The target is a tail fiber protein, or possibly one domain of it, and the binder is a helical minibinder of 92 residues.

Target sequence: MPNFAEGTIKLRGRAENIKSALKYMFGAVENITIEEDTDGEIITFTTTDSYFYINGTKRAFINGKSFEINLDDDFLIIELNNFMQAWRAIPENYIEISEKFNVDIKIFTFEQGLEFTQEIEISKGKILKDITLKYDNYRWEVAFSNLGG

Starting binder: SNRAALERLEDSQDIIFEAFEAAVQGDEAAFNRLLEQVENPRARELARRYYRAYRQAVAERGVVSREELRELKLRFVRDFAPLEVEFRRQLQ

Predicted starting complex, target first:
């Protein structure tokens, strides 16, 4: 059983590009349903699979059976909570998505077992930030990637 | 398939950590037996390199602290990810 790096993944870009990127990311997820409201602004992803597996691997996923995004602007940021990656996030696995769909990607995780955080930023298919820091138990603040769940 | 081969490499990280637990308990036979399940020779060599570092520390100081062991494991986790990236490129 692996330790899991846990946190968030954010996508920033044009609404249509974000939608295409998410469909690509979850392309191997079983029984995925994508429902849009009348205006195409609220999009609900639902699965009967165990998780929203990312890029066809069981080692990376969004933990849950459903999530909703609000594409109410032409250019925006969406956030997917409960991002999980076995052992550590691997920024190289997101280069293709960023380049192919012209989206920026931010990942922030905490791995409790080995006590480290990662901050990853990718834009135009290039890794702009890849920082791993040890968690210092004497800090007043705890590093985290999600305040609104 | 290429995806299945990559999944086996990814899963080998879990096996290697099981092997590290056996090594910390002093069971070198179990360590070696578990590493035989790791198909990728570069992953096996990386695991043996970190095992040798652990053994050298024990030989020199008699014990490895919990924090030193955590730091060694974290370095392994960081070094393993490039193997996955390189393997993915070679399968393309």

The site is largely loops, with some strand and helix. It offers nonpolar surface at Trp87, Ile90, Leu114 and Phe116, among charged residues such as Arg59, Glu115 and Lys134. The binder faces it with helices 1 and 4. All structures here, and all effects judged from their interfaces, are computed rather than measured. Each mutant is compared with the parent sequence, meaning the best design so far.

Problem: Does E84R/V85L compromise binding?

Solution: Yes, predicted binding is severely compromised. On binder helix 4, Glu84 grazes target Ile90 and Val85 rests against target Glu92. The mutant cannot be placed reliably on the target, so the charge reversal and the larger side chain both remain suspects.

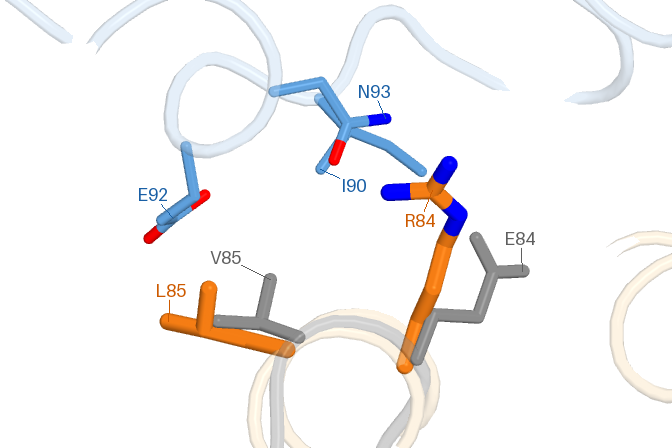
E84R/V85L overlaid on the parent's pose near target Ile90, Glu92 and Asn93, with old side chains gray, new ones orange and target residues blue. Only one of the repeated predictions is pictured each time, with dashes for its possible hydrogen bonds; a bond that most other predictions lack is treated as absent in the text.

Problem: If the binder carried E10R/V77A, would it bind more strongly?

Solution: No, it is predicted to bind far more weakly, with no dependable pose. Glu10 on binder helix 1 hydrogen-bonds to target Thr57 and meets target Arg59 through packing and a backbone hydrogen bond. Binder Val77 lies against target Trp87 and Arg88. Arginine may repel Arg59, and alanine may leave a gap.

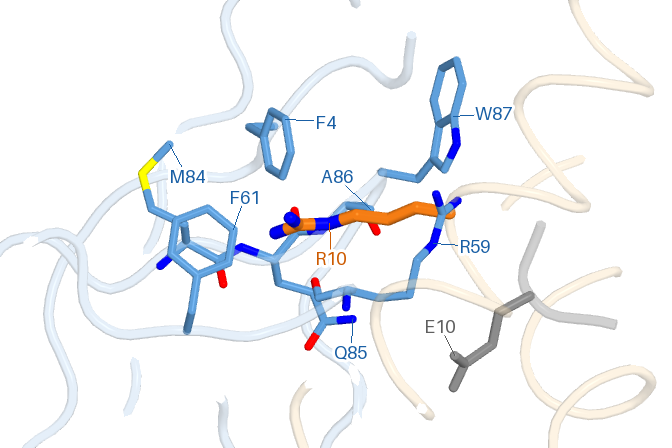
E10R overlaid on the parent's pose, with target residues including Arg59 and Trp87.

Problem: Is binding worse or better with Q13M/R88E?

Solution: Much worse in the prediction, which leaves the binder's position uncertain. Binder Gln13 leans on target Trp87, while binder Arg88 only brushes target Asn93. Losing the amide, reversing the charge, or both could be responsible.

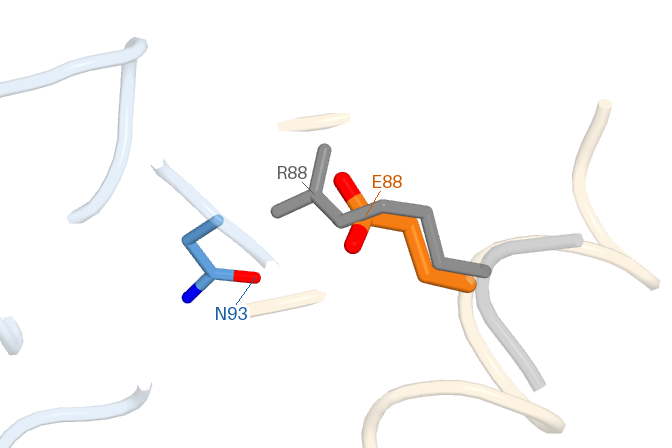
R88E overlaid on the parent's pose beside target Asn93.

Problem: Is E7D/K73S likely to make the binder stickier?

Solution: No, it is expected to be far less sticky, and no credible complex emerges. Binder Glu7 has no steady target partner, whereas binder Lys73 packs against target Leu114. Serine lacks lysine's long carbon stem, a plausible cause, though E7D may contribute.

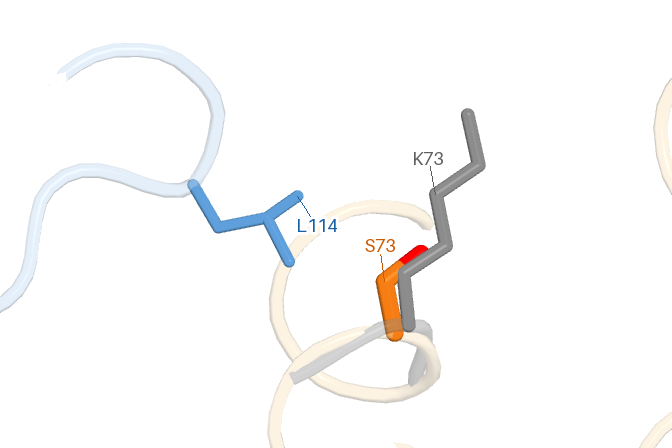
K73S overlaid on the parent's pose beside target Leu114.

Problem: Does R78Q compromise binding?

Solution: It doesn't; it strengthens predicted binding. Arg78 on binder helix 4 skims target Arg88, and glutamine keeps that light touch while also grazing target Thr132. Since the contacts change little, the gain may come from removing a positive charge near another. This mutant becomes the parent sequence.

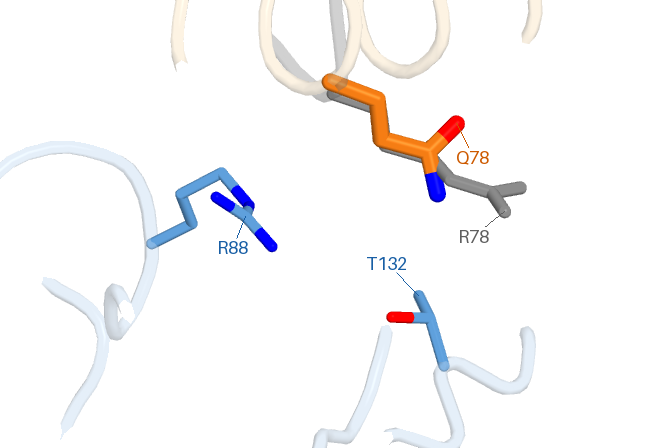
R78Q with target Arg88 and Thr132.

Problem: If the binder carried K73A/R88E, would its binding get stronger?

Solution: No, modelled binding weakens sharply and the pose becomes unreliable. Alanine trims the binder side chain that meets target Leu114. In the current parent sequence, binder Arg88 donates a hydrogen bond to the backbone of target Asn55, which glutamate cannot do. Either loss could matter.

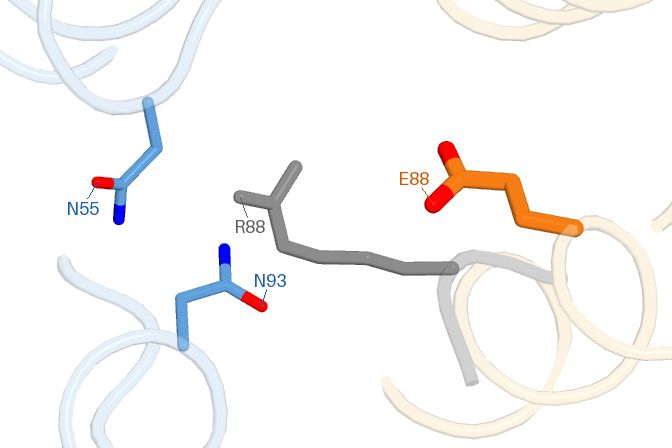
R88E overlaid on the parent's pose near target Asn55 and Asn93.

Problem: Is binding worse or better with R88N?

Solution: Worse, by prediction. The bond to the backbone of target Asn55 disappears, and binder Asn88 finds no lasting contact. Asparagine can donate hydrogen bonds but is probably too short here. This lone substitution suggests that arginine's reach or charge is useful.

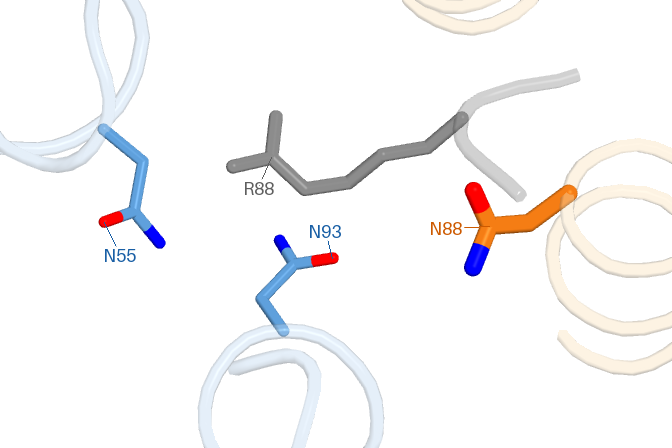
R88N with target Asn55 and Asn93.

Problem: Is Q13I/V85N likely to make the binder stickier?

Solution: No, it is predicted to be much less sticky, with no trustworthy placement. Binder Gln13 and Val85 sit against target Trp87 and Glu92, respectively. Branched isoleucine may fit the tryptophan poorly, while asparagine makes a nonpolar contact polar and tends to destabilize helices.

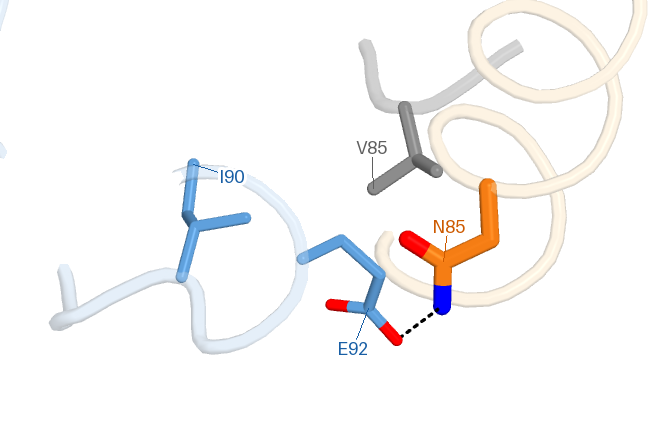
V85N with target Ile90 and Glu92.

Problem: Does V77G/A81Y compromise binding?

Solution: Yes, computed binding suffers greatly, and the mutant's contacts cannot be assigned. Binder Val77 covers target Trp87 and Arg88, and binder Ala81, a turn further along, also meets that arginine. Glycine probably sacrifices packing and loosens helix 4, while tyrosine may be too bulky.

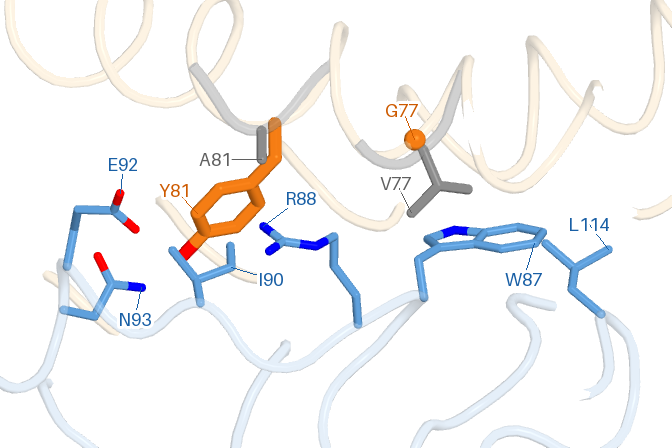
V77G/A81Y overlaid on the parent's pose, with target residues including Trp87, Arg88 and Ile90.

Problem: If the binder carried E10I/F17Y, would it hold the target more tightly?

Solution: No, its predicted hold is far weaker. Binder Ile10 still touches target Arg59, but the hydrogen bonds to that residue and to target Thr57 are gone. Binder Tyr17 packs against target Trp87 as phenylalanine does. The lost bonds offer an explanation, although tyrosine's added hydroxyl could also carry a cost.

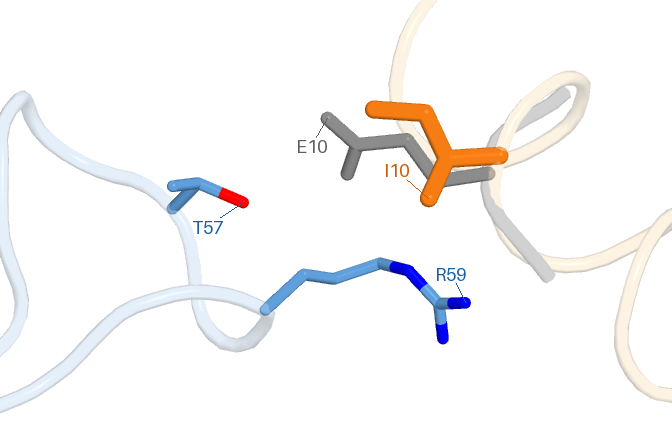
E10I with target Thr57 and Arg59.

Problem: Is binding worse or better with E10Q/R49Q?

Solution: Better, the prediction says. Binder Gln10 retains the packing and backbone hydrogen bond with target Arg59, though the bond to target Thr57 is absent in this model. Position 49, on binder helix 3, has no steady target contact before or after. The contacts don't explain the gain, but position 10 apparently needs no negative charge. Both substitutions join the parent sequence.

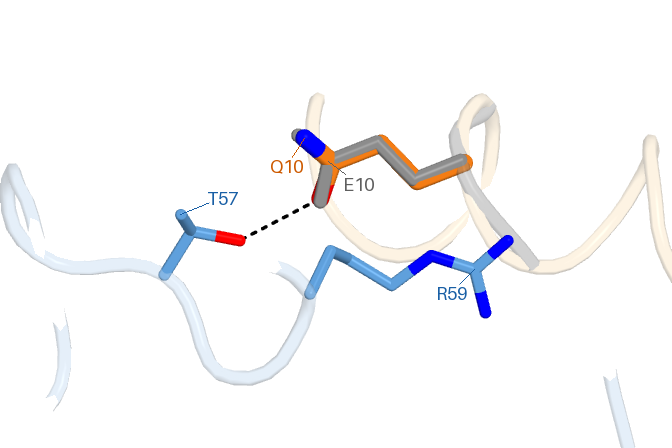
E10Q with target Thr57 and Arg59.

Problem: Is R3N/E71R likely to make the binder stickier?

Solution: No, expected binding is about unchanged. Binder Asn3 loses arginine's packing and hydrogen bond with the backbone of target Gly56. Binder Arg71 trades a salt bridge with target Lys134 for packing, and binder Leu74 gains contact with that lysine. Gains and losses may cancel, and the parent sequence stays.

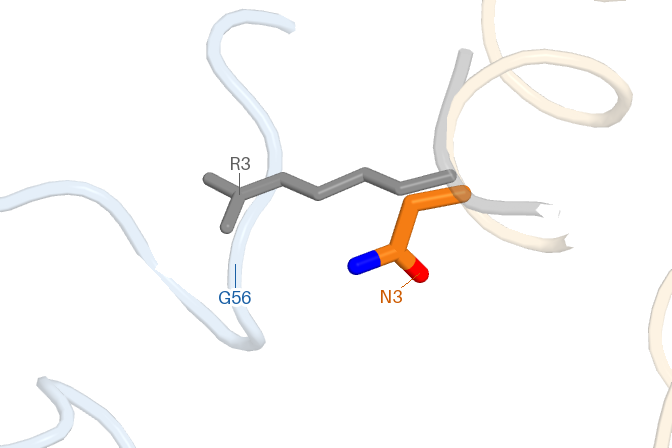
R3N with target Gly56.

Problem: Does K73V/A81M compromise binding?

Solution: Yes, predicted binding falls steeply, and the binder has no convincing position. Binder Lys73 lies along target Leu114, while binder Ala81 lightly touches target Arg88 and Ile90. Valine may lack lysine's reach, and methionine may crowd a space suited to alanine; the two effects cannot be separated.

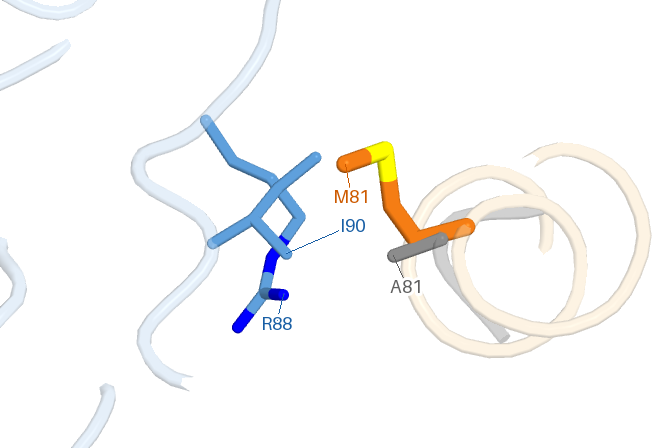
A81M overlaid on the parent's pose near target Arg88 and Ile90.

Problem: If the binder carried A47G/E71D, would its binding get stronger?

Solution: Yes, modelled binding gets stronger. Binder Asp71 preserves the salt bridge with target Lys134, and binder Leu74 now packs against the lysine too. The shorter acid may let these groups settle closer. Position 47 on binder helix 3 makes no steady target contact either way, but an indirect effect is possible. Both substitutions are carried forward.

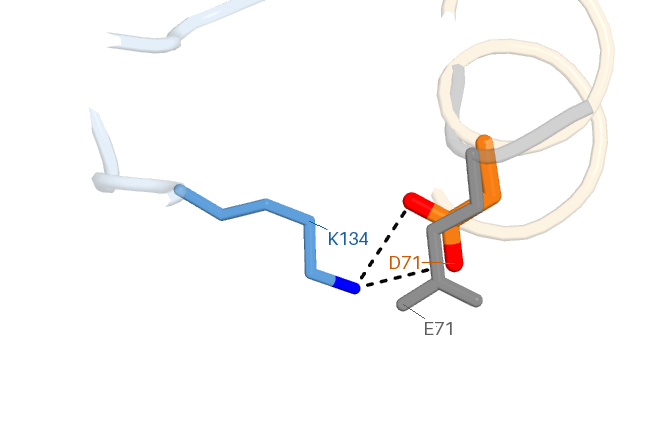
E71D with target Lys134.

Problem: Is binding worse or better with R70H/Q78L?

Solution: Worse, as computed. Binder Arg70 rests on target Leu114 and Glu115 and forms a salt bridge with the latter, whereas histidine only skims them and target Gly113. Binder Gln10 also loses its hydrogen bond to target Thr57, which is present in the current parent. There are gains: binder Leu78 presses on target Arg88 where glutamine grazed it, binder Ala81 settles against target Arg88 and Ile90, and binder Glu67 pairs with target Lys134. The losses apparently outweigh these, even with arginine's charge removed from beside that lysine.

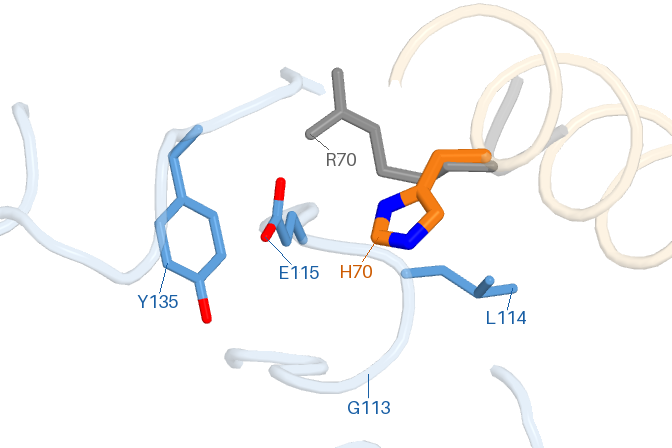
R70H with target Gly113, Leu114, Glu115 and Tyr135.

The best design overall carries E10Q/A47G/R49Q/E71D/R78Q. It is predicted to bind far better than the starting binder, with a confidently modelled interface.

Final binder: SNRAALERLQDSQDIIFEAFEAAVQGDEAAFNRLLEQVENPRARELGRQYYRAYRQAVAERGVVSREELRDLKLRFVQDFAPLEVEFRRQLQ

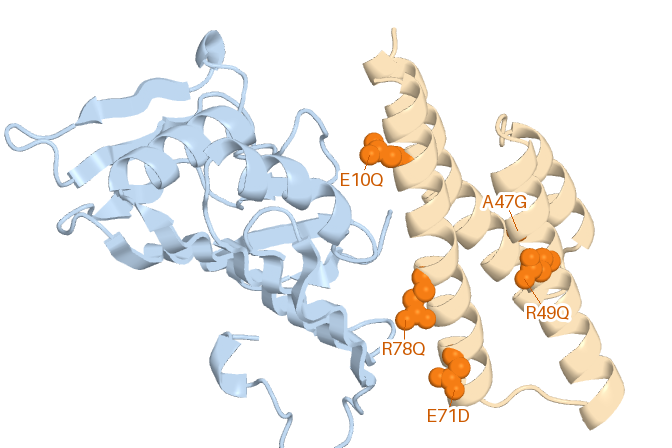
The final complex, with the target pale blue, the binder pale orange and the substituted side chains as orange spheres.

The predictions favor a binder that covers target Trp87, Leu114 and Phe116 and surrounds them with polar contacts. On binder helix 1, Gln13, Asp14 and aromatic Phe17 gather around the tryptophan, and Asp14 also pairs with target Arg59. Position 10 appears to suit glutamine or glutamate. On binder helix 4, nonpolar Leu74, Val77 and Val85 and the long stem of Lys73 supply packing, while positive Arg70 faces target Glu115 and an acid at 71 faces target Lys134.

The clearest predicted preferences, each from a single substitution, are glutamine over arginine at binder position 78 and arginine over asparagine at 88. More tentatively, because the substitutions come in pairs, the predictions argue against shortening binder residues 73 or 77, enlarging 81, replacing Gln13 or Val85, placing arginine or isoleucine at 10, and reversing the charge at 84 or 88.